Designing a minibinder for a Synechococcus secreted protein

The binder covers one face of a β-sheet on its target, a putative conserved secreted protein from Synechococcus sp. NOUM97013. This surface mixes valine, leucine and isoleucine with small serines and alanines, and is bordered by prolines and charged side chains. The binder is a 68-residue miniprotein with four strands of its own.

Target sequence: MRNQGIDSSKELINIGSQRKDSMKRIFLLCSLIALGSSPALARPWVYLTSFSYGGTGEQCLGAARSALANAGFTREEYTSRFDNQKGGLVEALLTNAPVRAKIECDPKLGITSLAVSGLNNDLTYEKYMELFKAEW

Starting binder sequence: RNSFEADYPDDEDVEEIDDDGRYKASYEFLVTVNDGDKDRLFKIYLDFTYSEEDLDSLRFDMKVEQLN

A model of the two together, with the target as the first chain:
């Protein structure tokens, strides 16, 4: 019976779970290989994006803090709110490496921006992808 | 959603702030967000400071500007 429509949560959960498991195994193997060739510490690597977000500023800030915690950004946690108190930013440093993430929640523009930067390219990309794939 | 319009930063634009081994770098990125009806174009500015003596000192400021 498909009267529940196309957006069934069971279908979404099933697809996400299967895809996540496959990605994790492949991603980990590639990351190990790439880490052996990282360049000098002269410059930060950066991965970023912006995406549409329809929730409130507080919903976005909450989601951002959860995504950071789940990805292991547990040091130097900081939240700042815009003067209008609708949205703001969240940032944190990765537990055991010099990788920093910053997420800006801008409900006025209807977007959320995510940036991750660090001195190890492969680890920075891995953490960026974990935050990008969080529940937003 | 733009998963990746950012370039990897160019190594030649790193600049030493002072004689204490602190550095700065500035990058600009163009990001497209598709909202279903049309694309919104944003420019994202990142300004970094970091130190070779304290790698955890890496910090950046982010500013986002809509272009259209």
């Amino acid at each position: 019976m498909r009267n529940q429509g196309i957006d069934s949560s069971k279908e979404l959960i099933n697809i996400g779970s299967q895809r996540k498991d496959s990605m994790k195994r492949i991603f980990l193997l590639c990351s190990l290989i790439a880490l052996g060739s990282s360049p000098a510490l002269a410059r930060p690597w950066v991965y970023l994006t912006s995406f549409s977000y329809g929730g409130t500023g507080e919903q976005c800030l909450g989601a951002a803090r959860s995504a950071l915690a789940n990805a292991g950004f547990t040091r130097e946690e900081y939240t700042s709110r815009f003067d209008n108190q609708k949205g703001g930013l969240v940032e944190a440093l990765l537990t055991n490496a010099p990788v920093r993430a910053k997420i800006e929640c801008d409900p006025k523009l209807g977007i959320t921006s995510l940036a991750v930067s660090g001195l190890n390219n492969d680890l920075t990309y891995e953490k960026y992808m974990e935050l990008f794939k969080a529940e937003w | 959603r733009n998963s990746f319009e950012a370039d990897y930063p160019d190594d030649e634009d790193v600049e030493e702030i002072d004689d204490d081994g602190r550095y700065k770098a500035s990058y600009e990125f163009l990001v497209t967000v598709n909202d279903g009806d049309k694309d919104r174009l944003f420019k994202i500015y990142l300004d970094f400071t970091y130190s070779e003596e304290d790698l955890d000192s890496l910090r950046f400021d982010m500013k986002v500007e809509q272009l259209n």

At the start, binder residues F29, I44, L46 and F48 cover the target's V46 and L48, while binder L58 and F60 lie along the target strand that includes R100 and K102. Nothing here is measured in a lab: the structures are computed, and each effect is judged by how a model rates the interface. Each variant is built from the best design so far, called the reference, and compared with it. All replacements are in the binder.

1. What do D11S, L55E and F60Y do together? Result: Computed binding goes down, so the starting design remains the reference. In a binder loop, S11 loses the salt bridge that D11 makes with target R43. E55 still meets target P98 and L119, but puts a charge against these nonpolar side chains. On the fourth strand, Y60 keeps most of the phenylalanine's contacts and adds hydrogen bonds to the target backbone. The binder also shifts. Burying polar groups may be costly here, but no single replacement can be blamed.

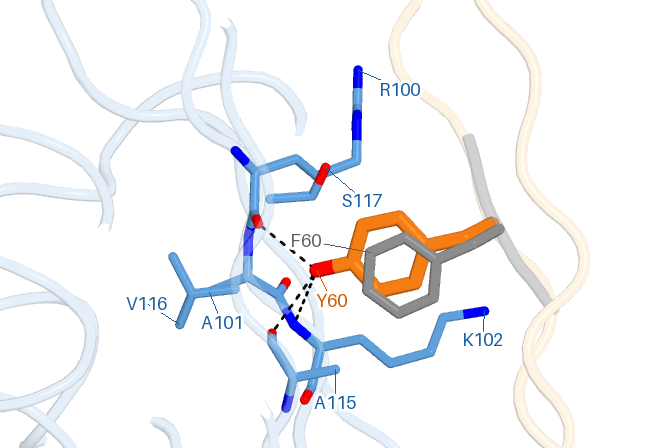
F60Y beside target R100, K102, A115 and S117, with the old side chain in gray, the new one in orange and target residues in blue. Each close-up shows one of several predicted models, with close polar atoms joined by dashes; only those that persist from model to model count as bonds in the text.

2. How does P9V fare? Result: Predicted binding is about the same, and the reference stays. The loop proline rests against target V46. Valine keeps that contact, reaches target P44 and makes a backbone hydrogen bond to target R43 as the binder moves. The added contacts bring no clear computed gain.

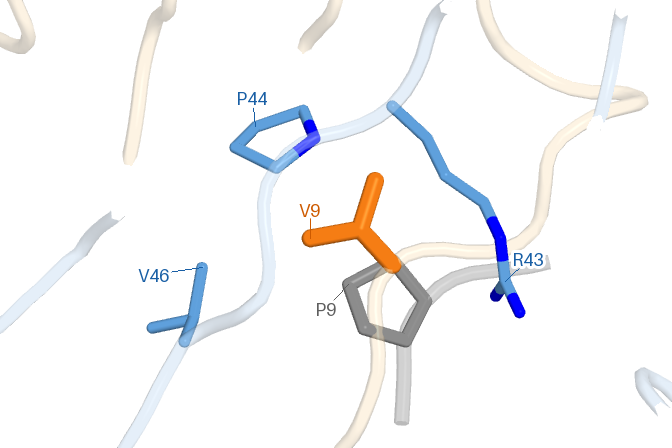
P9V near target R43, P44 and V46, with the old binder laid onto the new pose.

3. What about N2L, near the start of the chain? Result: Computed binding holds level, and the replacement is not kept. N2 has no lasting contact with the target, and leucine only grazes target Y128 in a shifted pose. A nonpolar side chain probably offers little when so little of it is buried.

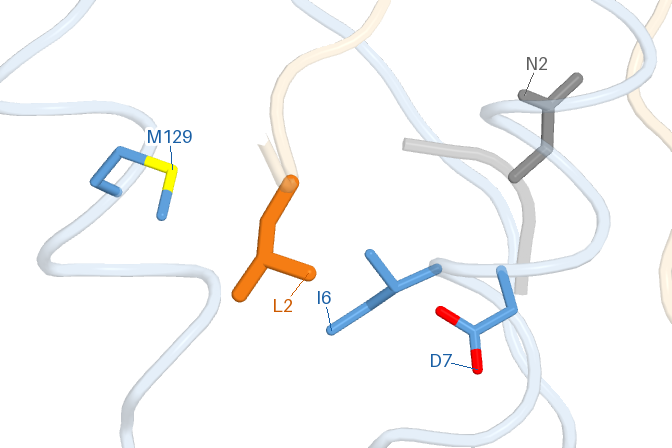
N2L with target I6, D7 and M129, the old binder overlaid on the new pose.

4. What happens with D11R, D18E and Y27R? Result: This variant is a better predicted binder and becomes the reference. R11 gives up the salt bridge to target R43 and now only brushes that residue. Position 18, on the first strand, has no steady target contact before or after. On the second strand, R27 loses the tyrosine's contact with target V46. Elsewhere, binder L58 gains target L119, while binder Y50 stops resting on target A42. These contacts do not explain the gain, and the credit cannot be divided among the three replacements.

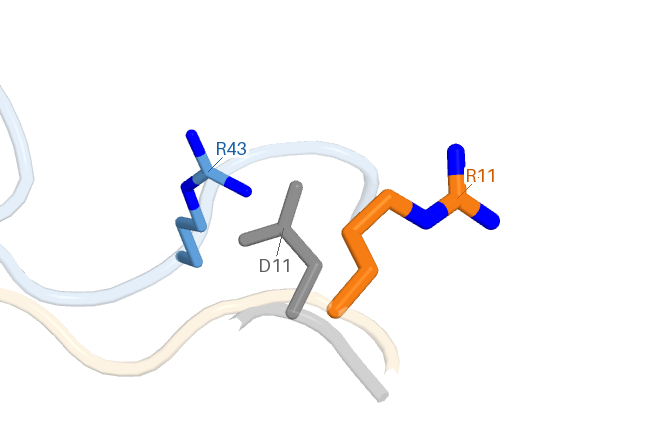
D11R beside target R43, with the old binder superimposed on the new pose.

5. Does L55P make a difference? Result: It leaves predicted binding essentially unchanged, so the reference keeps L55. Proline touches target P98 and L119 as leucine does. This loop position seems to accept a shorter, more rigid nonpolar residue.

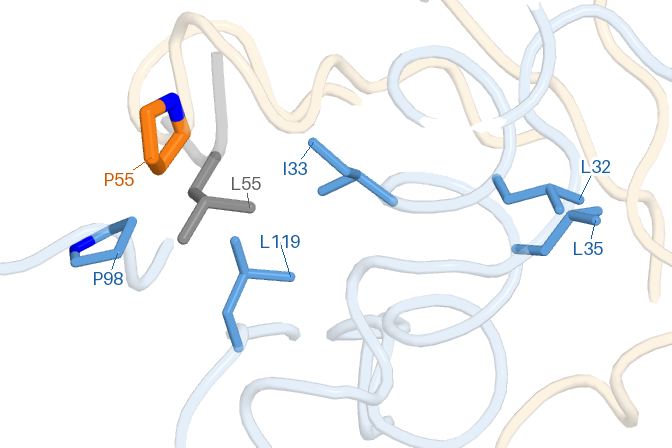
L55P with target P98 and L119, along with L32, I33 and L35.

6. What is the effect of F48N, E52I and L55A? Result: Computed binding stays about where it was, and none of the three is carried forward. On the third strand, F48 covers target P44 and V46; asparagine keeps P44, loses V46 and hydrogen-bonds to target S117. In the following loop, I52 skims target A42 where glutamate had no steady contact, and A55 keeps target P98 but loses L119. Binder E12 also gains a salt bridge to target R43. New polar contacts may offset the lost packing.

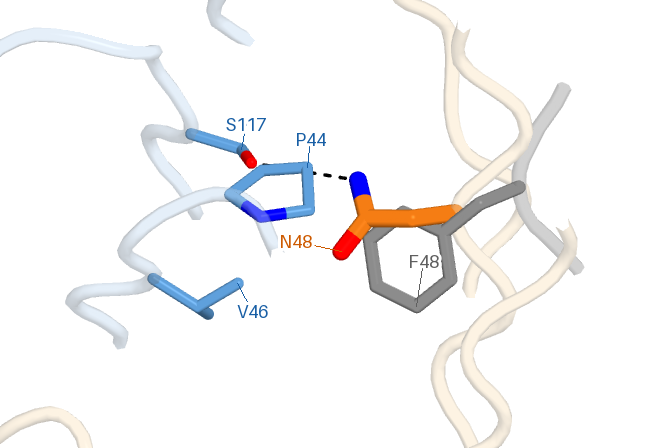
F48N with target P44, V46 and S117.

7. How does the design respond to L46R? Result: The replacement is predicted to weaken binding greatly and is dropped. L46, on the third strand, sits against target V46 and L48. Arginine makes only glancing contact with V46, the binder shifts, and its first loop loses contacts with target R43, W45 and Y47. The likely cause is a long, charged side chain placed on a nonpolar patch, where it is costly to strip away its water.

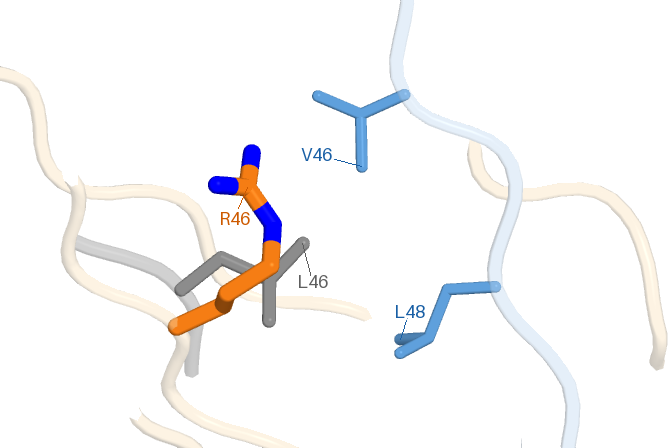
L46R with target V46 and L48.

8. What does F48A do? Result: The variant is a poorer predicted binder, and F48 stays. Alanine reaches neither target P44 nor V46. The pose changes, with binder L46 losing target L48 and binder L58 losing target L119. Since asparagine is tolerated here in variant 6, albeit alongside other replacements, the position may need a side chain that reaches the target more than it needs an aromatic ring.

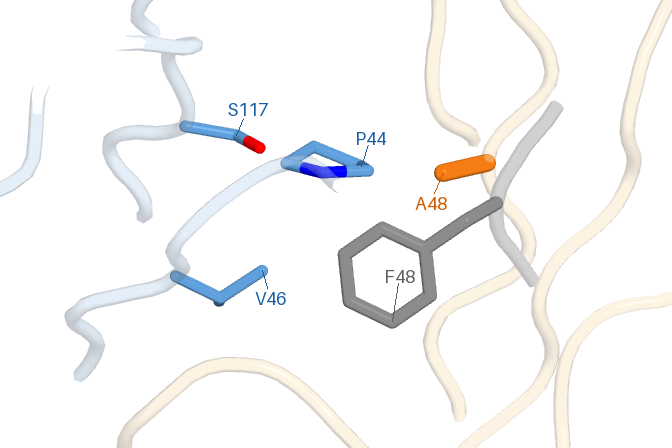
F48A with target P44, V46 and S117.

9. And L58A? Result: Computed binding falls, leaving the reference as it is. From the loop before the fourth strand, L58 nestles among target P44, S117, G118 and L119. Alanine keeps the backbone hydrogen bond to target R100 but loses all of that packing, which suggests that the leucine side chain itself contributes.

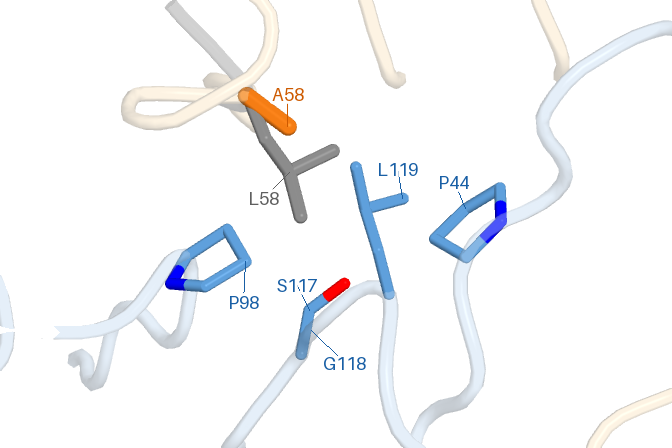
L58A among target P44, P98, S117, G118 and L119.

10. How does L58D compare with the reference? Result: It is predicted to weaken binding and is not adopted. Again the backbone bond to target R100 survives while the leucine's other contacts disappear, and this time the binder shifts. Aspartate is branched like leucine, but its charge probably suits this largely nonpolar spot poorly.

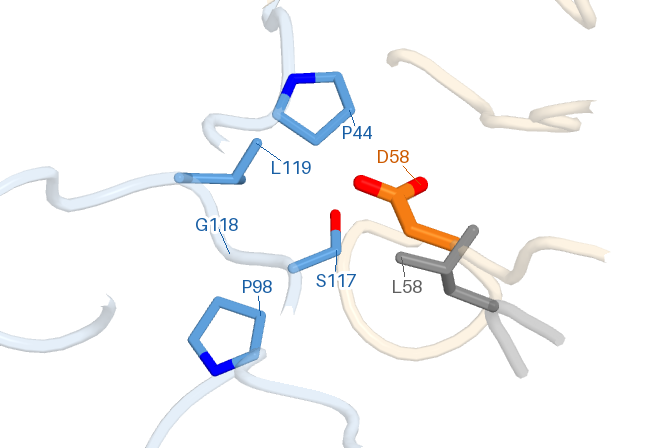
L58D among target P44, P98, S117, G118 and L119.

11. What comes of P9N, D35P and F60W? Result: Together they make a poorer predicted binder, and the reference stands. N9 trades the proline's backbone hydrogen bond to target R43 for faint contacts with R43, P44 and W45. In another loop, P35 loses the aspartate's hydrogen bond to target S52. W60 keeps the phenylalanine's contacts and adds target V116, but the binder moves and its L58 loses target G118 and L119. Either the larger ring or the lost hydrogen bonds could be responsible.

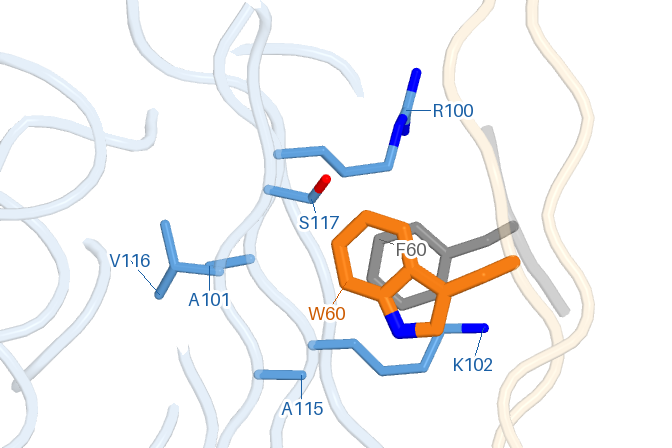
F60W with target R100, A101, K102, A115, V116 and S117.

12. What follows from R1L, S3D and F60R? Result: Computed binding drops sharply, and all three are discarded. In the reference, binder R1 hydrogen-bonds to the backbone of target F132, binder S3 makes a backbone hydrogen bond to target T49, and F60 lies among target R100, A101, K102, A115 and S117. The variant cannot be placed reliably on the target, so its contacts are unknown. An arginine between positively charged R100 and K102 is a plausible problem, though it is not tested alone.

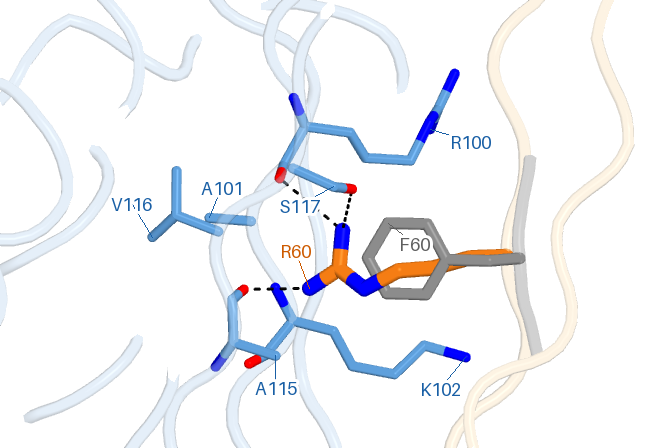
F60R with target R100, A101, K102, A115, V116 and S117.

13. Does V14E change anything? Result: It is predicted to strengthen binding, and this variant becomes the reference. Neither valine nor glutamate at this first-strand position holds a steady contact with the target. The changes appear around target R43, which gains a salt bridge from binder D13 and packing from binder Y23, though it also comes near the like charge of binder R27. Extra negative charge may favor this arrangement, but any such effect is indirect.

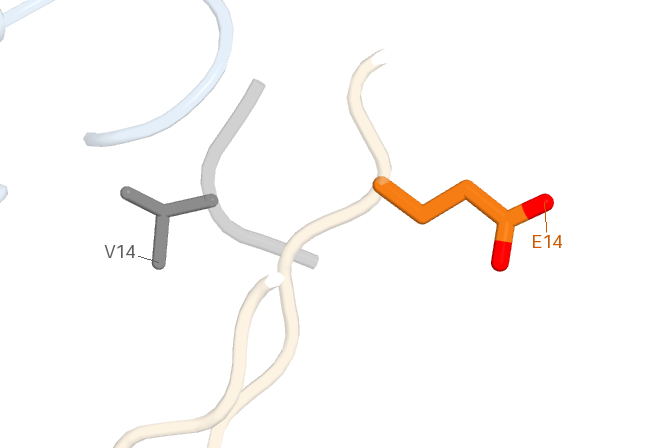
V14E with the old binder laid onto the new pose and no target residue close enough to draw.

14. What does P9V do in this reference? Result: Computed binding goes down, so proline stays. P9 only lightly touches target R43, whereas valine rests on target P44 and forms a backbone-to-backbone hydrogen bond with it. However, the binder shifts, its D13 and Y23 lose their contacts with target R43, and its I17 leaves target L41. The same replacement is neutral in variant 2, perhaps because the starting design does not have these contacts to lose.

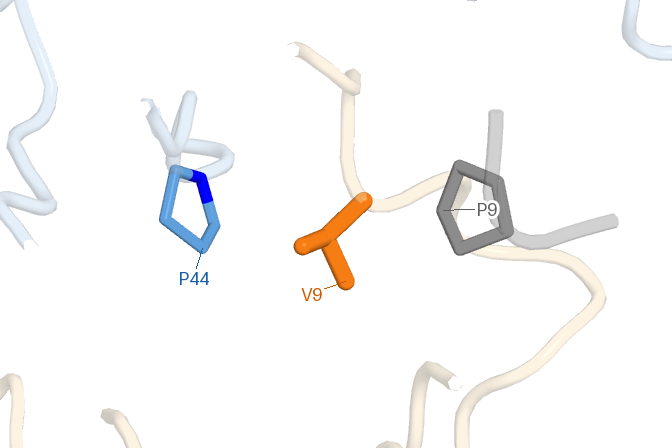
P9V beside target P44, with the old binder overlaid on the new pose.

15. How does I17T fare? Result: There is no clear change in predicted binding, and the reference keeps I17. This first-strand isoleucine leans on target L41, which the smaller, more polar threonine hardly reaches. The pose shifts and binder D13 loses its salt bridge to target R43, so neither contact appears essential.

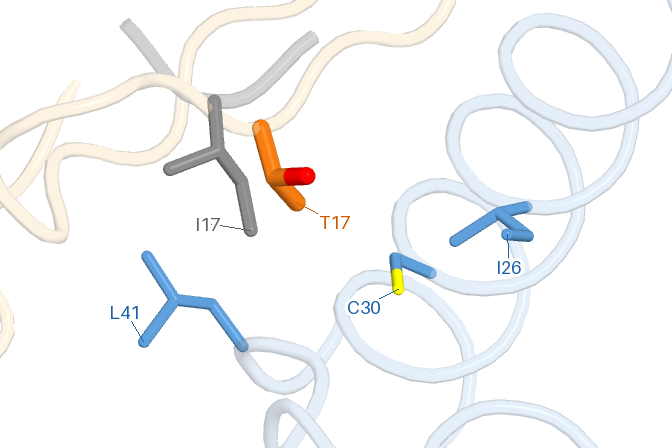
I17T with target I26, C30 and L41.

16. What is the effect of Y23L? Result: The variant is a poorer predicted binder and is set aside. On the second strand, Y23 lies against target R43 and P44, while leucine finds no steady contact. The binder shifts and also loses contacts with target L41 and F51. A flat aromatic ring can stack against arginine and proline, which may be what leucine fails to supply.

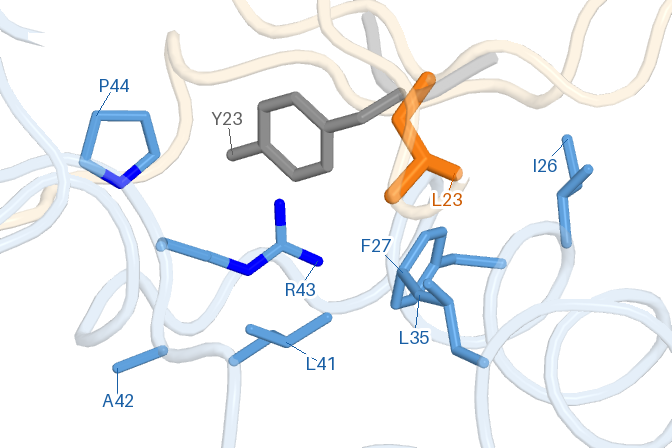
Y23L with nearby target residues, including L41, A42, R43 and P44.

The best design overall is variant 13, which carries D11R, V14E, D18E and Y27R. It is a better predicted binder than the start, and its interface is modelled with confidence.

Final binder sequence: RNSFEADYPDREDEEEIEDDGRYKASREFLVTVNDGDKDRLFKIYLDFTYSEEDLDSLRFDMKVEQLN

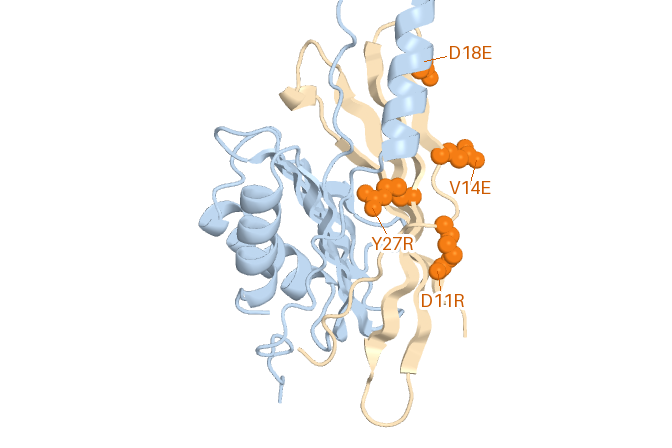
The whole final complex, with the target in pale blue, the binder in pale orange and side chains that differ from the start as orange spheres.

What does this target want from a binder? The predictions favor a nonpolar center: leucine at binder position 46 against target V46 and L48, leucine at 58 against target P44 and G118, and a side chain at 48 long enough to reach target P44. They also favor an aromatic residue at 23, against target R43 and P44. Phenylalanine is the best-supported choice at 60, between target R100 and K102, although its alternatives are only tried alongside other replacements.

Binder positions 2, 17 and 55 tolerate the uncharged replacements tried. The computed gains come from glutamate at 14 and from D11R, D18E and Y27R as a group, and they seem largely indirect. The predictions argue against arginine at 46, aspartate at 58, alanine at 48 or 58, and changes at position 9 that add a local contact while displacing the binder from its other contacts.